# Antibody variants against a Bacillus DUF1798 family protein

A helical tyrosine stood out in this site on the Bacillus DUF1798 family protein: the starting antibody's light chain both nestled against it and hydrogen-bonded to it. Nothing was tested at the bench, so all structures and binding effects here are computational predictions.

Target: MDEQSNLWILTSELLKLVQQADEVYETVRSTGKEMDFYTEVKPFADKMKSLSDEWEAEAKKWLMSQKPKYIHKQQITATLENLQIIAVQAFFPKTSYSRFKQTVHSVEYVLNEVKRNVHDGESPKNVINDNES

Starting antibody Fv: VH: QVQLQQSGPRLVRPSQTLSLTCAISGDSIDAKLLVWSWIRQSPSRGLEWLGRTHFLDGWSNDYAVSVKSRITVNPDTSRNQFTLQLNSVTPEDTALYYCARSDILTGPFEIWGQGTLVTVSS VL: QSALTQPASVSGSPGQSITISCTGTSSDTNGLQFVSWYQQHPDKAPKVLLYEVNKRASGVSSRFSGSKSGNTASLTISGLQAEDQADYHCSSYDKTNPLVFGGGTKLTVL

This is the structural model for those sequences.
Amino acid sequence: MDEQSNLWILTSELLKLVQQADEVYETVRSTGKEMDFYTEVKPFADKMKSLSDEWEAEAKKWLMSQKPKYIHKQQITATLENLQIIAVQAFFPKTSYSRFKQTVHSVEYVLNEVKRNVHDGESPKNVINDNES
Amino acid sequence: QVQLQQSGPRLVRPSQTLSLTCAISGDSIDAKLLVWSWIRQSPSRGLEWLGRTHFLDGWSNDYAVSVKSRITVNPDTSRNQFTLQLNSVTPEDTALYYCARSDILTGPFEIWGQGTLVTVSS
Amino acid sequence: QSALTQPASVSGSPGQSITISCTGTSSDTNGLQFVSWYQQHPDKAPKVLLYEVNKRASGVSSRFSGSKSGNTASLTISGLQAEDQADYHCSSYDKTNPLVFGGGTKLTVL
Repeated sequence: MDEQSNLWILTSELLKLVQQADEVYETVRSTGKEMDFYTEVKPFADKMKSLSDEWEAEAKKWLMSQKPKYIHKQQITATLENLQIIAVQAFFPKTSYSRFKQTVHSVEYVLNEVKRNVHDGESPKNVINDNES
Repeated sequence: QVQLQQSGPRLVRPSQTLSLTCAISGDSIDAKLLVWSWIRQSPSRGLEWLGRTHFLDGWSNDYAVSVKSRITVNPDTSRNQFTLQLNSVTPEDTALYYCARSDILTGPFEIWGQGTLVTVSS
Repeated sequence: QSALTQPASVSGSPGQSITISCTGTSSDTNGLQFVSWYQQHPDKAPKVLLYEVNKRASGVSSRFSGSKSGNTASLTISGLQAEDQADYHCSSYDKTNPLVFGGGTKLTVL
């Protein structure tokens, strides 16, 4: 096994970016501060786009090779779109609180499912045997 | 297929308001991450970006400094179109006017309207 | 700082390579990392060729390439063809406007 799978690493980095977007949104919402698009919004959104595009490519390859039971291609595509949307929306005070939080939670759910299933597929069978009840 | 269809008058008198419409087919004007702009072109100034509107759970507008005091860009979701209003025009506003679509993340104007030549003269 | 300077005209013969420059007036454009290039034939709307310096738009020939060095971006057209005769525009961002265009360059194919 490699140290960590590339998909696991990408998924973990995306989870960090999602939490950063959520924290930015809380600050922006509470202060009403407008961020400069080219020095603040676009660098963050471009980083999210770069990582999420790579993640989608790796996740789709993983779906075809490992065929996890409860993760589907449509969820991967929807999560990509939502990642790229929240990376911009987080910086705008007019973004709806309930819709933003719902989108964040939806993205986190899928990212955590991918991370869990990649880890399980790479875990030694000894871990499963140790935990057999 | 995305298309932008422009309409509006071709002659406007000085001091009046120039109004142009850009109708969108193949996209929704409130699609997130899309940006709708007006750009004009004249022999003396070349291409000149005038302003834009975009929707991120609310409408936001940006305008070029040179026209900021006179311009309004209005989205219309019910007709899936957006308009340019440029107040107090002078002959220096004579130009070929374009509407265009871009993506906020990638940036370039990928889709353009057909253009409308507007002449400002008495 | 807000202007992009292009040569007014360039010319070349079929099969040659030509380069069109786009120079910012200061480091405010931060090395033109968001430069785009547009081709415009007579009586037509501009068509995007390149964005973010060197990324080709969908369907654009690999004969079109882009680069930047310092405060100057360049569009290179290799294997020049008669249909490349057009106006070429660069665009980028500056502090005072979200978008600015260069003055344009007329390419003549001899």

Numbering runs sequentially along each chain, without an antibody scheme. Residues marked heavy or light belong to the binder.

## 1. Light P98I

Light P98I ranked lower than the start. The CDR-L3 proline had rested against target Y38 and hydrogen-bonded to it through the backbone. The variant could not be placed reliably, but proline's rigid ring may have held that backbone in position.

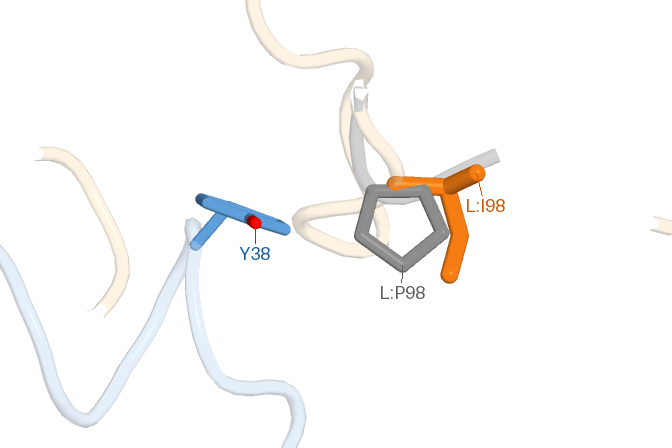
Light P98I overlaid on the earlier pose, with the old side chain gray, the new one orange and target Y38 blue. Throughout, dashed lines are the polar contacts of just the one model drawn; the discussion ignores those that don't recur across predictions.

## 2. Heavy L105E and light Y93M

Computed binding went down with heavy L105E plus light Y93M. The leucine had contacted target A45 and K49, its backbone bonding to target K42, while the tyrosine lay against target Y38. No dependable pose emerged, and neither replacement could be blamed alone.

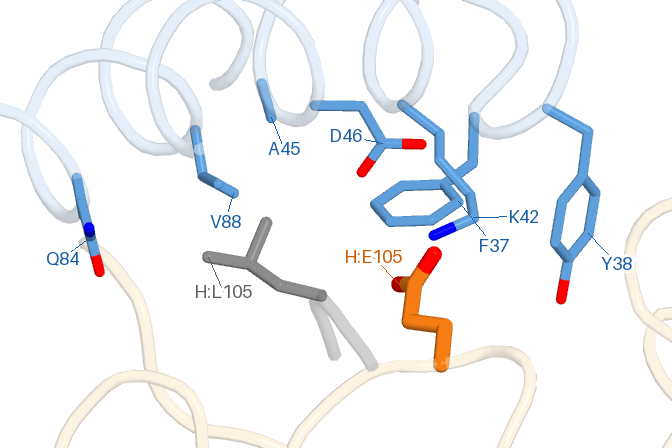
Heavy L105E on the earlier pose, with target K42, A45 and D46.

## 3. Heavy L56D

Heavy L56D gave a predicted loss. This CDR-H2 leucine had covered target V88 and F92. The new geometry was uncertain, but a short, charged aspartate is costly to pull out of water and probably suited that greasy patch poorly.

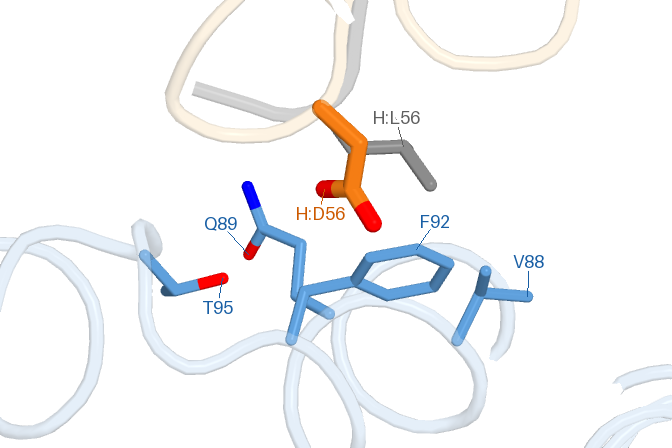
Heavy L56D on the earlier pose, with target V88 and F92.

## 4. Heavy L56E and light P98A

Predicted affinity was lower for heavy L56E with light P98A. The pair replaced the leucine at target V88 and F92 with an acid and removed the proline beside target Y38. Either could have hurt, and there was no trustworthy pose to consult.

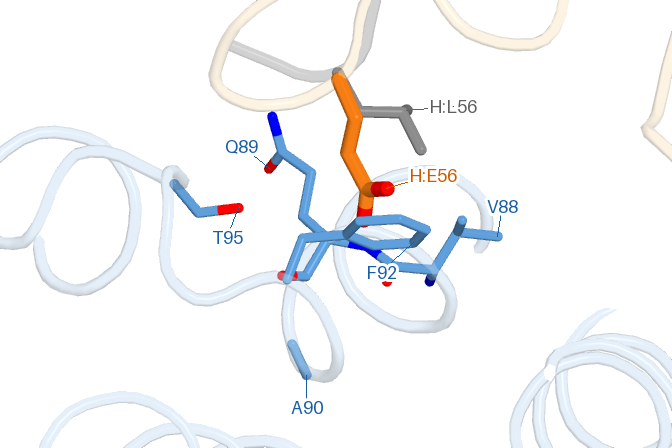
Heavy L56E on the earlier pose, with target V88, Q89 and F92.

## 5. Heavy I104W and light F34G

Combining heavy I104W with light F34G brought a predicted loss. The isoleucine had met target F37, and the phenylalanine target K42. With placement unresolved, crowding by tryptophan and a gap left by glycine were both plausible causes.

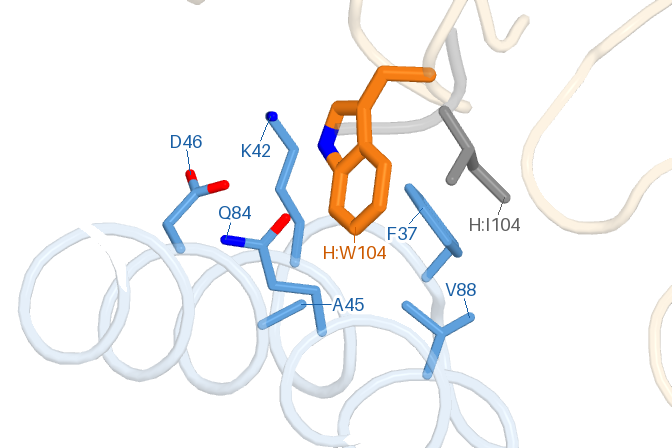
Heavy I104W on the earlier pose, with target F37 and V88.

## 6. Heavy L56F and light E52L

The variant carrying heavy L56F and light E52L ranked lower. The heavy leucine had fitted against target V88 and F92, whereas the light glutamate only grazed target K42. No firm pose resulted. Shape may matter alongside hydrophobicity at heavy 56, though losing an acid near lysine could also explain it.

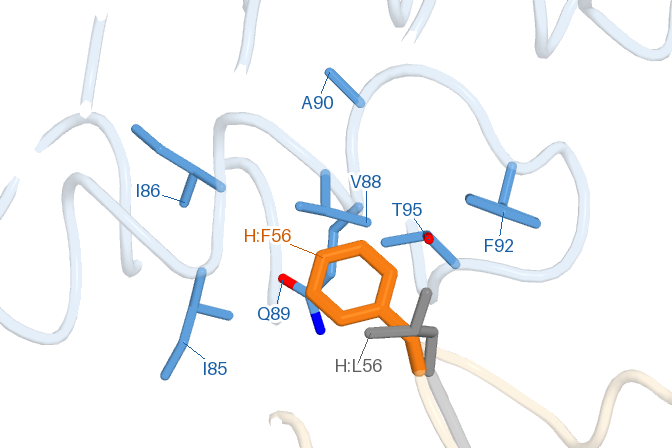
Heavy L56F on the earlier pose, with target V88 and F92.

## 7. Heavy L105Q

Heavy L105Q alone lowered predicted affinity. Its contacts were uncertain, but glutamine could in principle keep the backbone bond to target K42. The likelier cost was losing leucine's nonpolar contact with target A45 and K49.

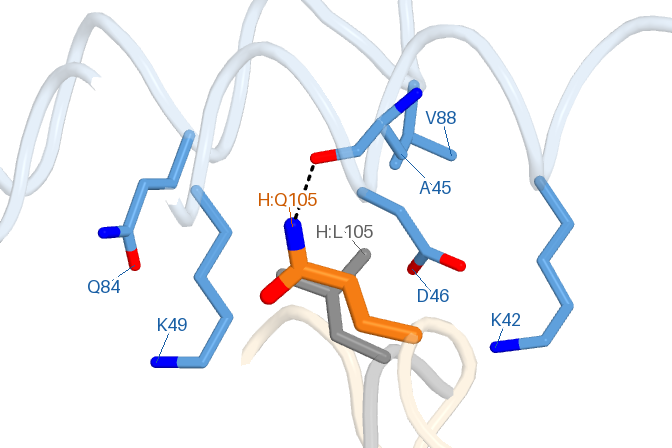
Heavy L105Q with target K42, A45 and K49.

## 8. Heavy G107L

Computed binding went up with heavy G107L, making this the best design so far. The CDR-H3 glycine had made no lasting contact, whereas leucine reached target Y38 and K42. It probably filled unused space beside the aromatic ring and lysine's hydrocarbon stem. Elsewhere, heavy L56 gained a backbone hydrogen bond to target Q89.

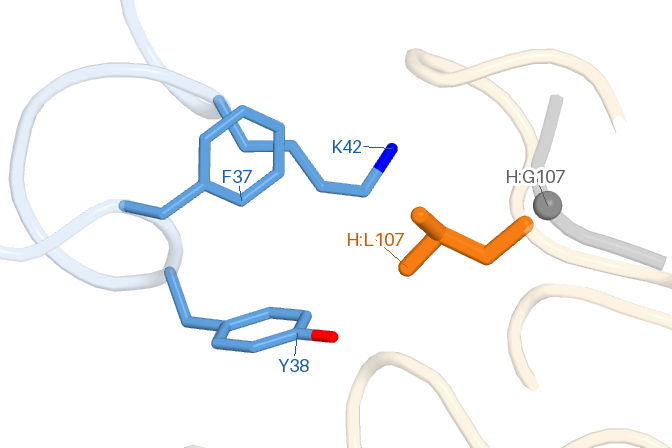
Heavy G107L with target F37, Y38 and K42.

## 9. Heavy L105N and light N30D

Heavy L105N with light N30D caused a large predicted loss against the new best design. The leucine's backbone had bonded to target K42, while light N30 had no stable contact. No reliable pose emerged. Another polar residue at heavy 105 was the natural suspect, though its effect was not isolated.

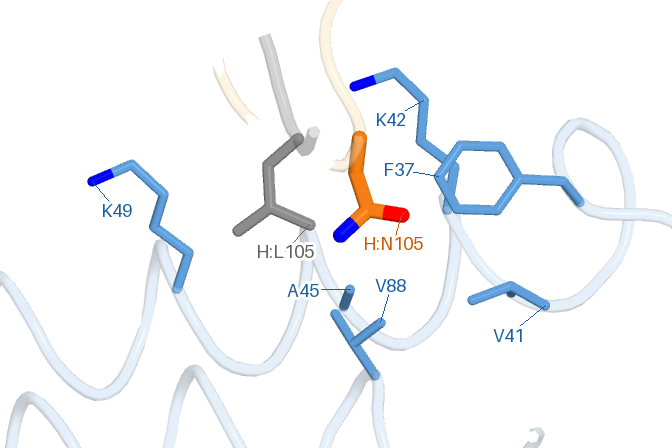
Heavy L105N on the earlier pose, with target K42 and A45.

## 10. Heavy L33M

Predicted affinity was essentially unchanged by heavy L33M, so leucine stayed. Methionine kept this CDR-H1 position's contacts with target I85 and V88 but not Q84, suggesting that a similarly sized nonpolar side chain sufficed.

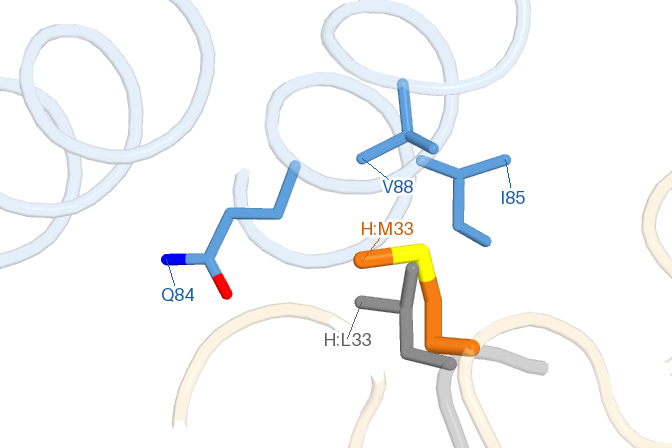
Heavy L33M with target Q84, I85 and V88.

## 11. Heavy T106I

Heavy T106I ranked lower. Threonine had only brushed target K42, and isoleucine found no consistent partner. That small difference did not explain the result.

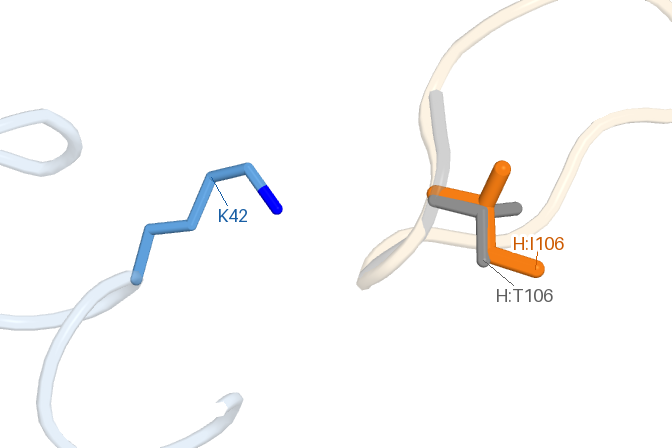
Heavy T106I with target K42.

## 12. Heavy D57N and heavy L107D

Computed binding went down sharply with heavy D57N and heavy L107D. Heavy D57 had touched target T95, hydrogen-bonded to the target S96 backbone and formed a salt bridge with target R99. Heavy L107 had lain against target Y38 and K42. The new arrangement was uncertain, but neutralizing the salt bridge and charging a nonpolar contact could both have contributed.

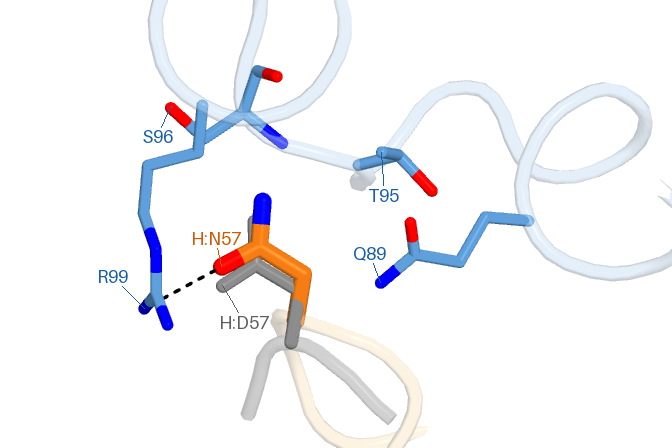
Heavy D57N with target T95, S96 and R99.

## 13. Heavy H54F and heavy S60N

Heavy H54F and heavy S60N produced a predicted gain, and both were carried forward. Histidine had lacked a steady contact and serine had skimmed target K94, but both new CDR-H2 side chains met target F92. Heavy I104 also picked up target V88, while heavy L56 lost its bond to target Q89. Contact between the phenylalanine rings was a plausible benefit, although neither replacement was tested alone.

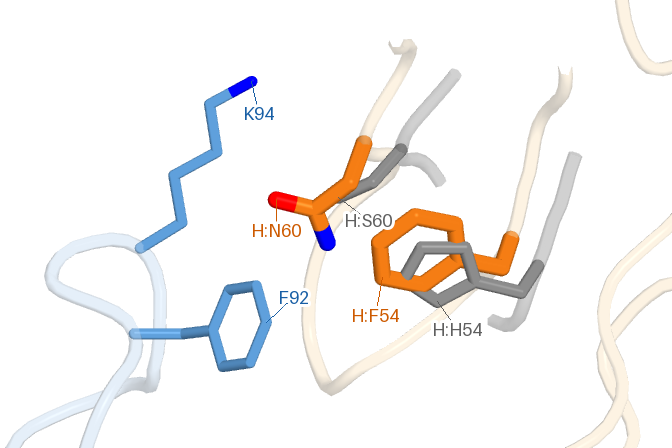
Heavy H54F and heavy S60N with target F92 and K94.

## 14. Heavy F54H and heavy L107G

The reversions heavy F54H and heavy L107G lowered predicted affinity. Histidine hardly reached target F92, and glycine gave up leucine's contacts with target F37, Y38 and K42. Heavy N60 remained but did not compensate, which supported the value of the two hydrophobic residues as a pair.

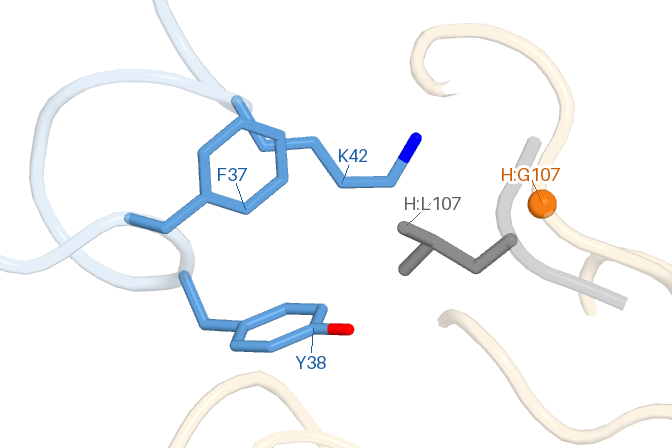
Heavy L107G with target F37, Y38 and K42.

## 15. Heavy L56G

Heavy L56G ranked far lower. It removed the side chain lying against target F92 and left no convincing pose. Glycine may also have loosened the loop. Every variant that replaced this leucine fared worse, consistent with a need for both its shape and its hydrophobicity.

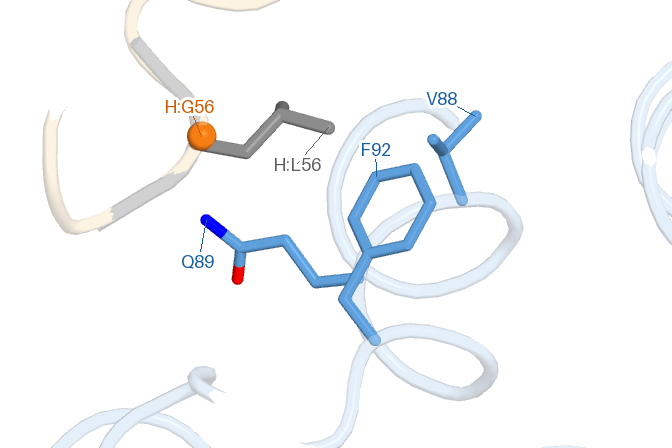
Heavy L56G with target V88, Q89 and F92.

## 16. Heavy K32Q and light Y93H

Predicted affinity was much higher with heavy K32Q and light Y93H, and both were kept. Glutamine preserved lysine's contact with target I85 and added a hydrogen bond to target Q89, while histidine stayed against target Y38 as tyrosine had.

CDR-H2 contacts shifted too. Heavy L56 gained a backbone hydrogen bond to target T95. Heavy D57 bonded to target Q89, and its link to target S96 became backbone to backbone. Heavy W59 lost a backbone bond to target K94. The reorganized polar network may explain the predicted gain, but the credit belonged to the pair.

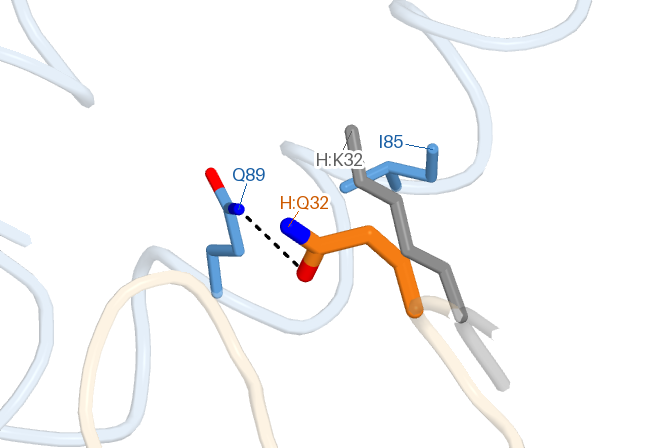
Heavy K32Q with target I85 and Q89.

## The best design and what the target wants

Variant 16 was best overall, ranking far higher than the start with a confidently predicted interface. It carried heavy K32Q, H54F, S60N and G107L, plus light Y93H.

Final sequence: VH: QVQLQQSGPRLVRPSQTLSLTCAISGDSIDAQLLVWSWIRQSPSRGLEWLGRTFFLDGWNNDYAVSVKSRITVNPDTSRNQFTLQLNSVTPEDTALYYCARSDILTLPFEIWGQGTLVTVSS VL: QSALTQPASVSGSPGQSITISCTGTSSDTNGLQFVSWYQQHPDKAPKVLLYEVNKRASGVSSRFSGSKSGNTASLTISGLQAEDQADYHCSSHDKTNPLVFGGGTKLTVL

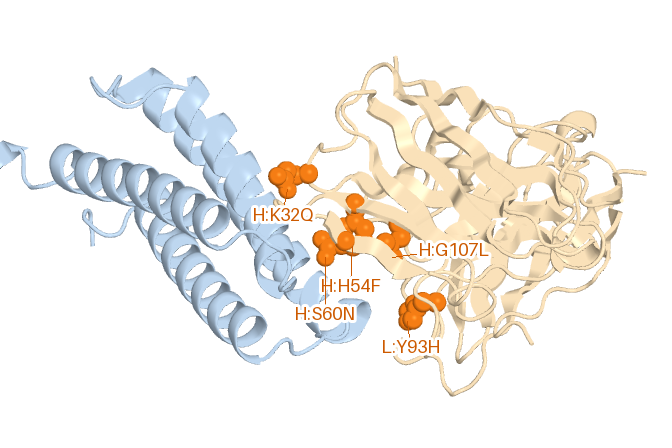
The whole final complex, with the target pale blue, the binder pale orange and side chains that differ from the start as orange spheres.

The predictions favored nonpolar coverage of the target's helical surface: heavy L33 (or methionine) on target I85 and V88, heavy I104 on target F37 and V88, heavy L105 on target A45 and V88, and heavy L107 on target Y38. The rings of light F34 and H93 also met that tyrosine, with light P98 supplying a backbone bond. Target F92, in a loop, was best served by aromatic heavy F54 and aliphatic heavy L56. Heavy N60 was not among the final contacts.

Among polar contacts, they favored an amide at heavy 32 for target Q89 and acids at heavy 57 and light 52 for salt bridges to target R99 and K42, respectively.

Single replacements argued against aspartate or glycine at heavy 56, glutamine at heavy 105, and isoleucine at heavy 106 or light 98. Paired replacements suggested, less directly, avoiding other polar residues at heavy 105, extra bulk at heavy 56 or 104, an acid at heavy 107, and loss of the charge at heavy 57.